# An antibody Fv against an Escherichia fimbrial protein

The binder covers a mostly helical surface of an Escherichia fimbrial protein, where aromatic and aliphatic side chains lie among charged ones. Structures and changes in binding all come from computational prediction, and none was measured in the lab.

Target sequence: MLSKKNAIIPTTGISEYAFWCIIELCSVRSDKVIKALYEYMVLKHSRNVSCNNNGVSNGYFGCCLAKVEHVIRIVEELLSHHNGAAKKEDLAVIEK

Starting antibody Fv: VH: EVQLVESGGGLVKPGGSLKLSCAASGFSFDIYYMSWVRQTPEKRLEWVAMIGGESKTTYYPDSVKGRFTISRDNAKNTLYLQMSSLRSEDTAMYYCARSNPPFALGYWGQGTLVTVSA VL: DIQMTQSPASQSASLGESVTITCLASQTIGSYLAWYQQKPGKSPQLLIYAASNLADGVPSRFSGSGSGTKFSFKISSLQAEDFVSYYCQQHYDTTTTFGGGTKLEIK

Structure prediction before any mutation:
Amino acid sequence: MLSKKNAIIPTTGISEYAFWCIIELCSVRSDKVIKALYEYMVLKHSRNVSCNNNGVSNGYFGCCLAKVEHVIRIVEELLSHHNGAAKKEDLAVIEK
Amino acid sequence: EVQLVESGGGLVKPGGSLKLSCAASGFSFDIYYMSWVRQTPEKRLEWVAMIGGESKTTYYPDSVKGRFTISRDNAKNTLYLQMSSLRSEDTAMYYCARSNPPFALGYWGQGTLVTVSA
Amino acid sequence: DIQMTQSPASQSASLGESVTITCLASQTIGSYLAWYQQKPGKSPQLLIYAASNLADGVPSRFSGSGSGTKFSFKISSLQAEDFVSYYCQQHYDTTTTFGGGTKLEIK
């Protein structure tokens, strides 16, 4: 589980655009679990409500959420490493 | 099964207005980005609007900005395109489409024809 | 806007042959390119996204490749139903644009 005190990308309360970017990086493809994850992560519904609303078992949801949380952690590691290596302005000179 | 069914097309004079509808079923409509894409008589495909799911953030190309308004009613699973100040170059088959992860257009409706002529 | 130049505009081929269609972008778009099939009187259908990923249910005879500015779409072992139109699309930015299309005709 990702620590909230180091998180740049929160597990709950993320933007709709960020949610879909993260889902693109994951292997989660079921419409039901994607909607449950959206309710949990974007709309901040409880895990139980999100699962019940979409007919998704708590165990299966937990497995999928773990994949999502792992992707978030890796993205945060990349962002942290990149920011420590370069200024924002230096990024503007990167080849297109 | 994902289904998108457009309606509201027709013949309209330049300067006129028309509102298109797209009825969605078979998926969780309220969380997906939705788009309108048109195909001209020359068979060119052109994106004309996009709207977020619950955020309802809207996006338009310059060619239609200020004239077209995309909207949605998530309770009715319906997407809309309000077109005004119509021009002859707006003549096209109008499709609604769902943005699939990874943001390609994975599902399209059958289209509704809009003809703008004097 | 990012301009997509699709070639050829039309192509003739025989059943069982392979064909390749090309799209060139006016600037780099990474791998954010999709390919669509459109049968006469029907809407486009997504075949390939992110340059090389087959959409669900698409036969393996369809494939895509490329990155940056040059992209290719290949159909191996052409079937009768493949002689229709094809379009590329960059989905790199919100002002997404399409290639001009390729009509594939049976010899």

HC and LC mark the binder's heavy and light chains, each numbered sequentially, and CDR1 to CDR3 are their binding loops. Every variant is made from, and compared with, the parent: the best design so far.

## The heavy-chain loops

Problem: What follows from HC E54Y+P101F+F103P, spanning CDR2 and CDR3?

Solution: The variant is computed to be strongly unfavorable, with no reliable binding pose. In the parent, HC Glu54 lies against target Tyr38 and Leu43, HC Pro101 rests on target Trp20, and HC Phe103 makes no stable contact. Moving a proline could reshape CDR3, but no single substitution can be blamed.

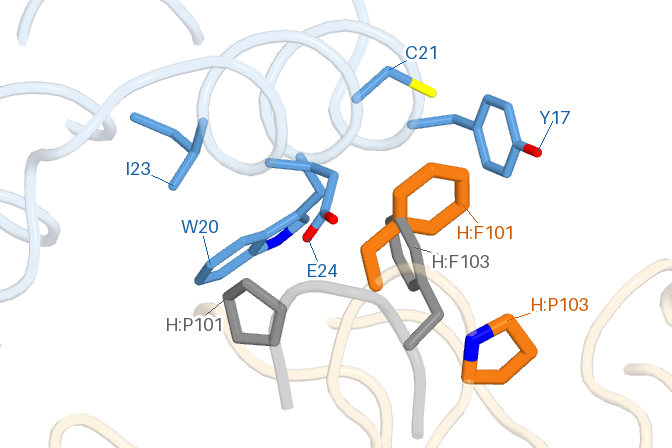
HC P101F+F103P overlaid on the parent's pose near target Tyr17, Trp20 and Glu24, with old side chains gray, new ones orange and target residues blue. Each close-up shows one of several predicted models, with close polar atoms joined by dashes; the discussion ignores those that don't recur across predictions.

Problem: How does HC S28T, in CDR1, compare?

Solution: It underperforms in silico. HC Ser28 hydrogen-bonds to target Asp31 and touches target Lys35. Threonine keeps both contacts and adds a backbone hydrogen bond and packing with Asp31, so the contacts do not explain the decline.

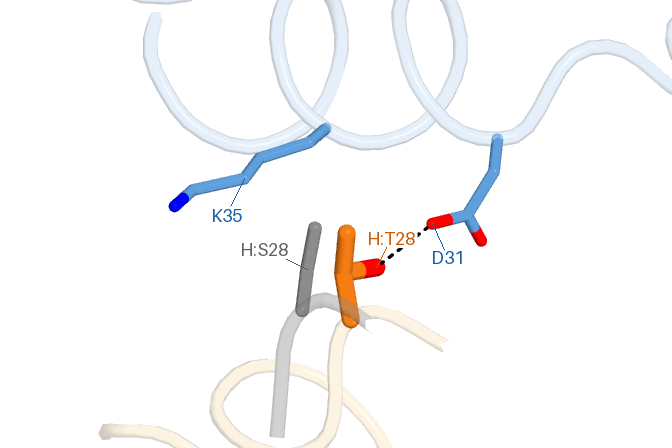
HC S28T beside target Asp31 and Lys35.

Problem: What is the effect of HC I31M+Y32L+P101V, across CDR1 and CDR3?

Solution: The variant underperforms badly in silico and docks differently. HC Ile31 sits among target Trp20, Ile34, Lys35 and Tyr38, whereas methionine ends up on Cys21 and Glu24. HC Leu32 touches target Tyr17 and Trp20 but lacks the hydroxyl that tyrosine offers target Asp31. HC Val101 lands on target Tyr38 instead of Trp20. Together, the substitutions appear to undo the original fit.

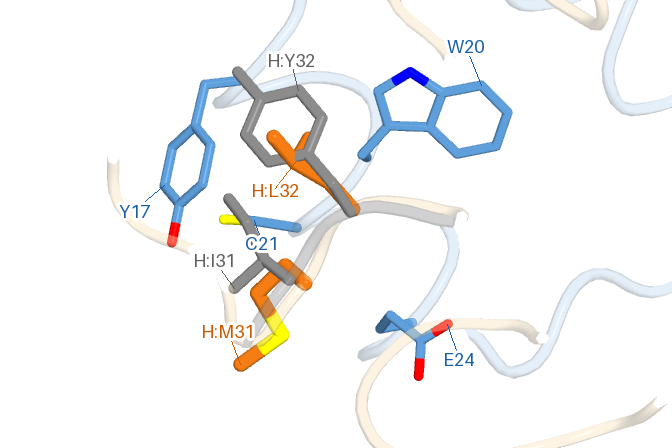
HC I31M+Y32L near target Tyr17, Trp20, Cys21 and Glu24, with the parent overlaid on the new pose.

Problem: How does HC G52R+F103Y + LC T28W fare?

Solution: It is computed to be highly unfavorable, and the model cannot place it with confidence. HC Gly52 only grazes target Glu16, while HC Phe103 and LC Thr28 have no consistent contacts. Arginine could in principle pair with Glu16, but may not fit in a glycine's place. The three effects cannot be separated.

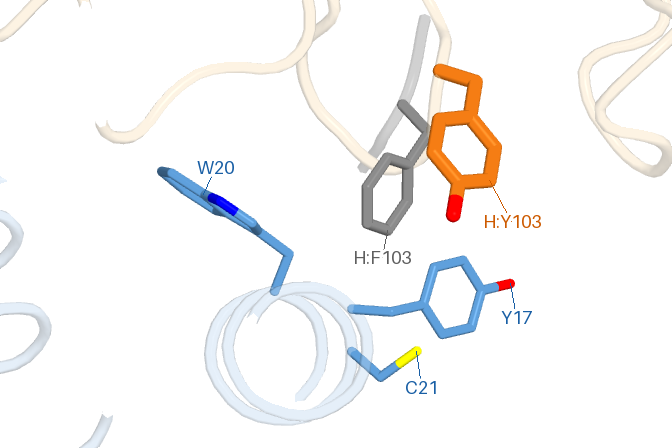
HC F103Y overlaid on the parent's pose near target Tyr17, Trp20 and Cys21.

## Around target Glu16 and Trp20

Problem: What happens with HC G53V, in CDR2?

Solution: The variant underperforms by a wide margin in silico, and no trustworthy pose emerges. HC Gly53 makes a backbone hydrogen bond to target Glu16. A branched side chain probably crowds that close approach or disfavors a backbone shape open to glycine.

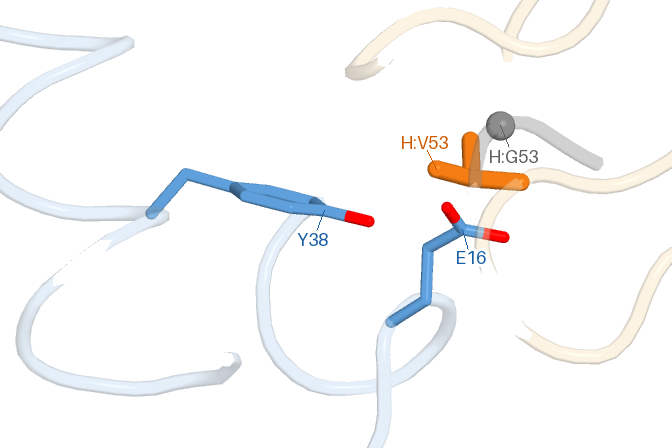
HC G53V overlaid on the parent's pose near target Glu16 and Tyr38.

Problem: And HC G53L, which branches farther from the backbone?

Solution: This too is computed to be strongly unfavorable, again without a dependable pose. Moving the branch outward does not preserve the arrangement at target Glu16, which suggests that the position relies on glycine's small size or flexibility.

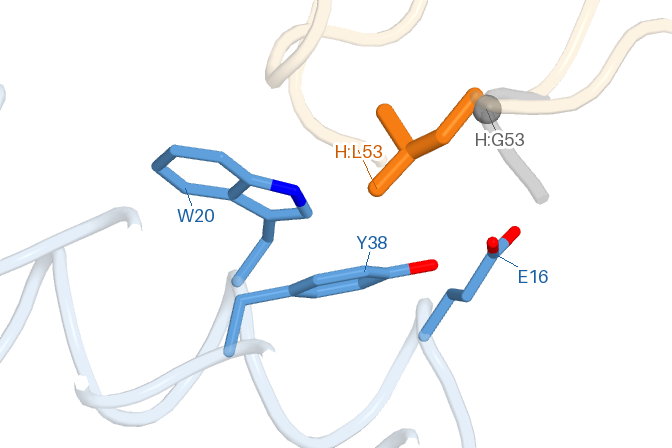
HC G53L with target Glu16, Trp20 and Tyr38.

Problem: What does HC Y33S do in CDR1?

Solution: It underperforms severely in silico, leaving the binding mode uncertain. The ring of HC Tyr33 lies against target Glu16 and Trp20. Serine retains a hydroxyl but has little surface or reach, so the missing ring is the likely cause.

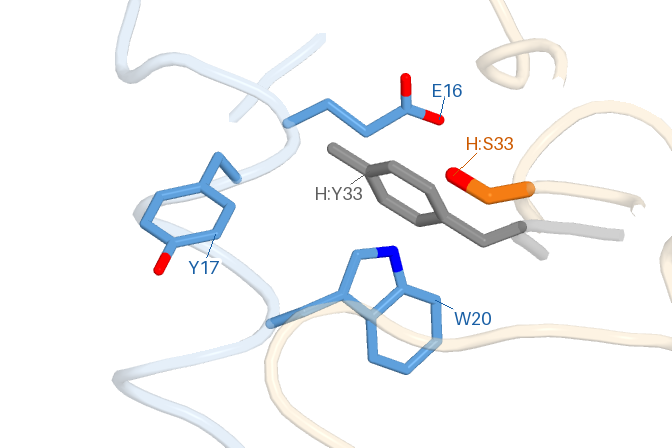
HC Y33S with target Glu16, Tyr17 and Trp20.

Problem: How does HC I31M+P102Y+F103L, in CDR1 and CDR3, compare?

Solution: The combination is computed to be very unfavorable and yields no credible pose. It replaces the well-packed HC Ile31, puts a large ring where HC Pro102 meets target Glu24, and trims HC Phe103, which has no stable contact. Any of these could contribute.

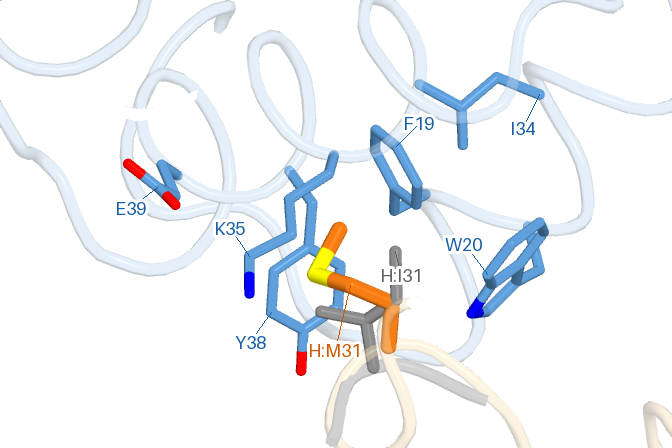
HC I31M overlaid on the parent's pose near target Trp20, Ile34, Lys35 and Tyr38.

## Around target Cys21 and Glu24

Problem: What is the effect of LC Y32R, in CDR1?

Solution: The variant outperforms the parent in silico. LC Tyr32 has no lasting contact with the target, whereas the long, positive arginine forms a salt bridge with target Glu24. This pairing seems to outweigh two losses: the hydrogen bond from HC Tyr32 to target Asp31 and the packing of HC Pro102 on Glu24. LC Arg32 is carried forward.

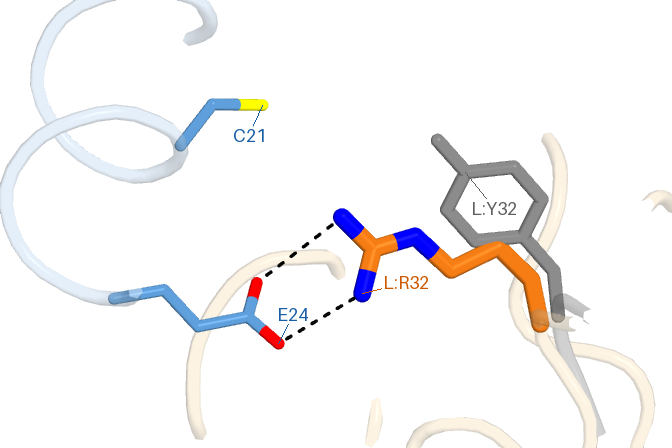
LC Y32R near target Cys21 and Glu24, with the parent overlaid on the new pose.

Problem: What follows from HC P102L, in CDR3?

Solution: It is computed to be about neutral. In this parent, HC Pro102 touches target Tyr17 and Cys21, while leucine touches Tyr17 and Trp20. One nonpolar contact appears to be traded for another, and proline stays.

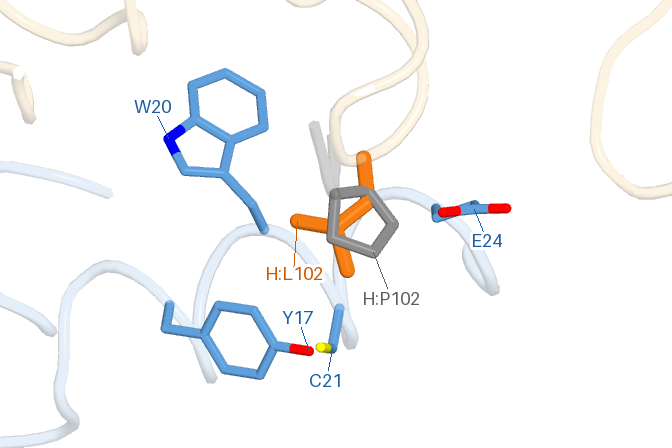
HC P102L with target Tyr17, Trp20, Cys21 and Glu24.

## Around target Glu16 and Asp31

Problem: How does HC G52H, in CDR2, fare?

Solution: The substitution is computed to be unfavorable. Glycine hardly reaches target Glu16, whereas histidine packs against it and forms a hydrogen bond. These gains do not account for the result. A side chain here may strain the loop, which would also fit the earlier variant containing HC G52R.

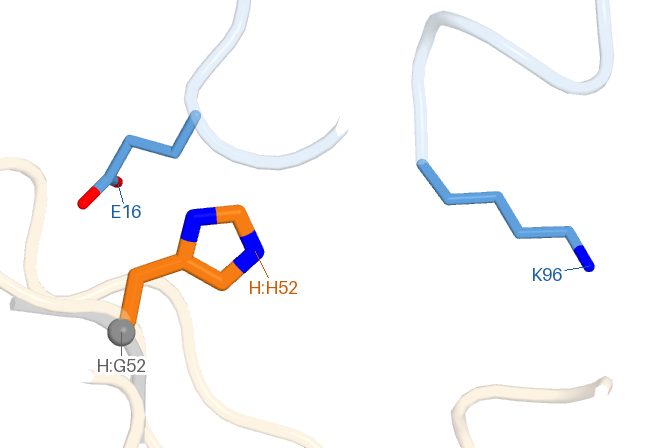
HC G52H with target Glu16 and Lys96.

Problem: What about HC E54H, in the same loop?

Solution: This variant outperforms the parent in silico. Both residues make backbone hydrogen bonds to target Glu16 and Tyr38 and rest on Tyr38 and Leu43, so the contacts alone offer no explanation. Histidine may help by removing a negative charge near Glu16 or by presenting a ring to Tyr38. Tyrosine could do both, but was tried only alongside two CDR3 substitutions. HC His54 joins LC Arg32 in the parent.

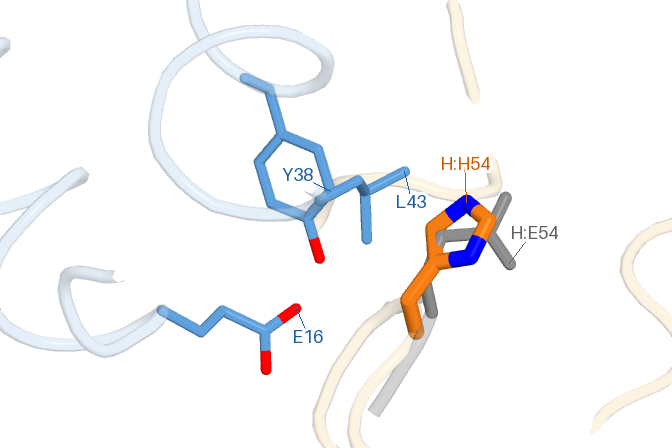
HC E54H with target Glu16, Tyr38 and Leu43.

Problem: What happens with HC S28R, in CDR1?

Solution: It is computed to be strongly unfavorable. HC Ser28 now holds target Asp31 through both side-chain and backbone hydrogen bonds. Arginine loses both, though it still touches Asp31 and Lys35 and finds a hydrogen bond to target Asn54. Its positive charge also sits near that of Lys35. Lost bonds and repulsion plausibly add up.

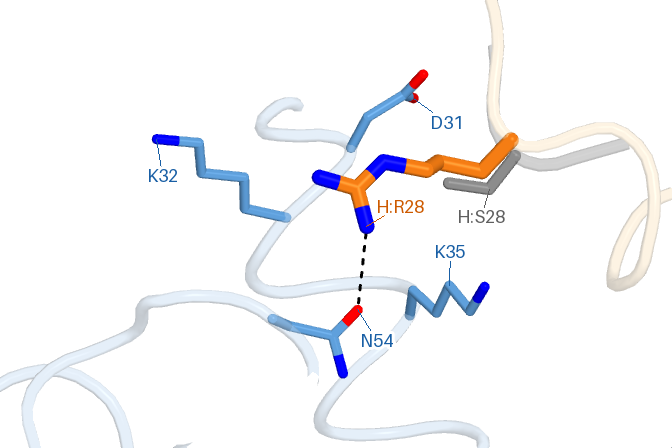
HC S28R with target Asp31, Lys32, Lys35 and Asn54.

## The helix bearing target Trp20 and Glu24

Problem: How does HC P102L behave in the parent containing HC His54?

Solution: In silico, it performs about level with the parent. Proline here touches target Trp20, while leucine covers Tyr17, Trp20 and Cys21 and makes a backbone hydrogen bond to Glu24. The extra contacts bring no clear benefit, perhaps because proline's rigidity is given up. The parent is unchanged.

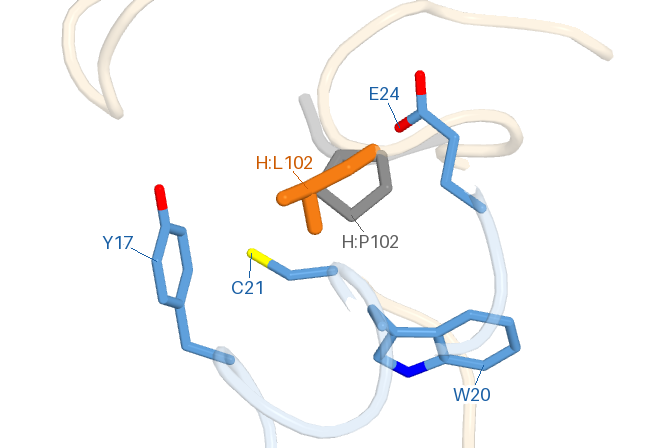
HC P102L among target Tyr17, Trp20, Cys21 and Glu24.

Problem: What does the reversion LC R32Y do?

Solution: The variant underperforms sharply in silico. The salt bridge to target Glu24 disappears, tyrosine finds no stable contact, and the pose shifts. HC Pro101 moves from target Glu24 to Trp20, which HC Pro102 leaves. The arginine therefore seems to help position CDR3 as well as pair with Glu24, and it is retained.

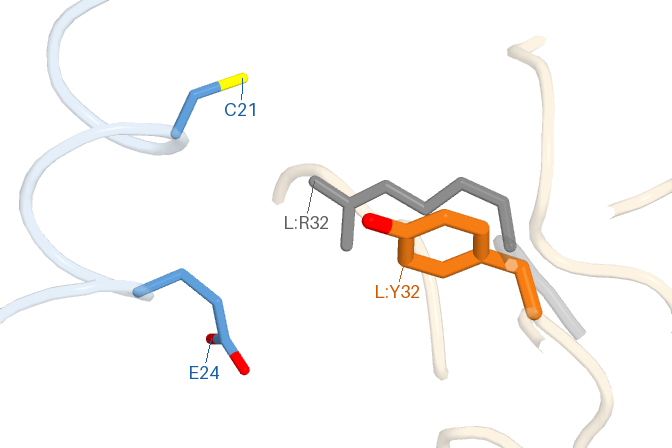
LC R32Y with target Cys21 and Glu24.

Problem: What is the effect of HC I31M alone?

Solution: It is computed to be highly unfavorable. Methionine keeps the backbone hydrogen bond to target Trp20 and the packing on Trp20, Lys35 and Tyr38, but misses Ile34. HC Ser28 loses both hydrogen bonds to target Asp31, and HC Asp30 loses its salt bridge to target Lys35, while HC Ser55 gains a backbone bond to target Glu16. Isoleucine's compact, branched shape apparently seats CDR1, consistent with both earlier variants containing HC I31M.

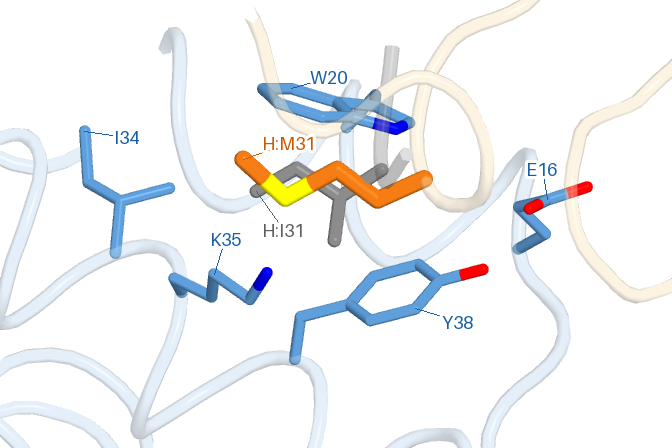
HC I31M with target Glu16, Trp20, Ile34, Lys35 and Tyr38.

Problem: How does HC P101Y+P102L + LC L33V compare?

Solution: The combination outperforms the parent in silico. HC Pro101 touches only target Glu24, whereas tyrosine spreads over Trp20, Ile23 and Glu24 and hydrogen-bonds to the backbone of Val28. HC Leu102 extends proline's contact with target Trp20 to Tyr17 and Cys21, with a backbone hydrogen bond to Glu24. Neither residue at LC 33 makes a stable target contact. Since HC P102L alone is neutral, the tyrosine is a plausible contributor, but no variant isolates it. All three substitutions are kept.

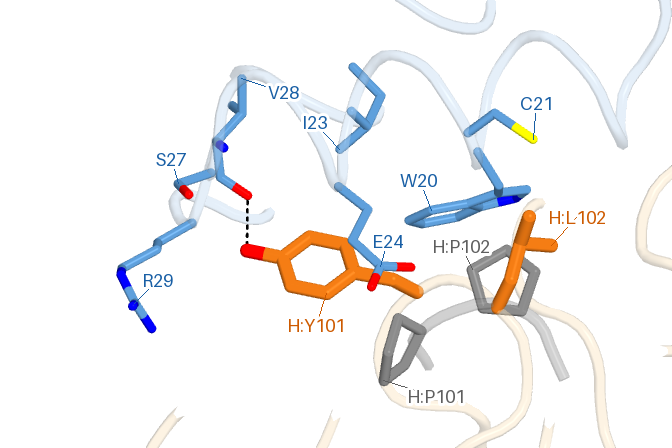
HC P101Y+P102L with target Trp20, Cys21, Ile23, Glu24, Ser27, Val28 and Arg29.

## The whole interface

The best design carries HC E54H+P101Y+P102L + LC Y32R+L33V. It far outperforms the starting Fv in silico, and its interface is predicted with confidence.

Final sequence: VH: EVQLVESGGGLVKPGGSLKLSCAASGFSFDIYYMSWVRQTPEKRLEWVAMIGGHSKTTYYPDSVKGRFTISRDNAKNTLYLQMSSLRSEDTAMYYCARSNYLFALGYWGQGTLVTVSA VL: DIQMTQSPASQSASLGESVTITCLASQTIGSRVAWYQQKPGKSPQLLIYAASNLADGVPSRFSGSGSGTKFSFKISSLQAEDFVSYYCQQHYDTTTTFGGGTKLEIK

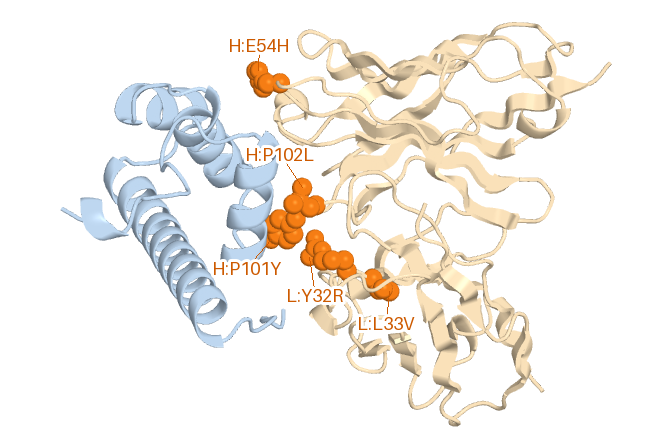
The final complex, with the target pale blue, the binder pale orange and side chains that differ from the start as orange spheres.

The predictions favor nonpolar and aromatic cover around target Trp20. HC Ile31 fits between it and target Ile34, Lys35 and Tyr38, supported by the rings of HC Tyr32 and Tyr33. HC Tyr101 and Leu102 extend that cover, though they are favored only as a set with LC Val33. In the final model, HC Phe103 also rests on target Tyr17.

Around this core, the predictions favor matched polar partners. Target Glu24 takes a long, positive side chain, LC Arg32, and target Asp31 takes the small hydroxyl of HC Ser28. The final model also pairs HC Asp30 with target Lys35 and LC Asp56 with target Arg29, although neither aspartate was varied. At target Glu16, the preferred loop has glycines at HC 52 and 53, followed by a histidine lying on target Tyr38 and Leu43.

The predictions disfavor added bulk at those glycines, threonine or arginine at HC 28, methionine at HC 31, serine in place of the ring at HC 33, and loss of the salt bridge to target Glu24.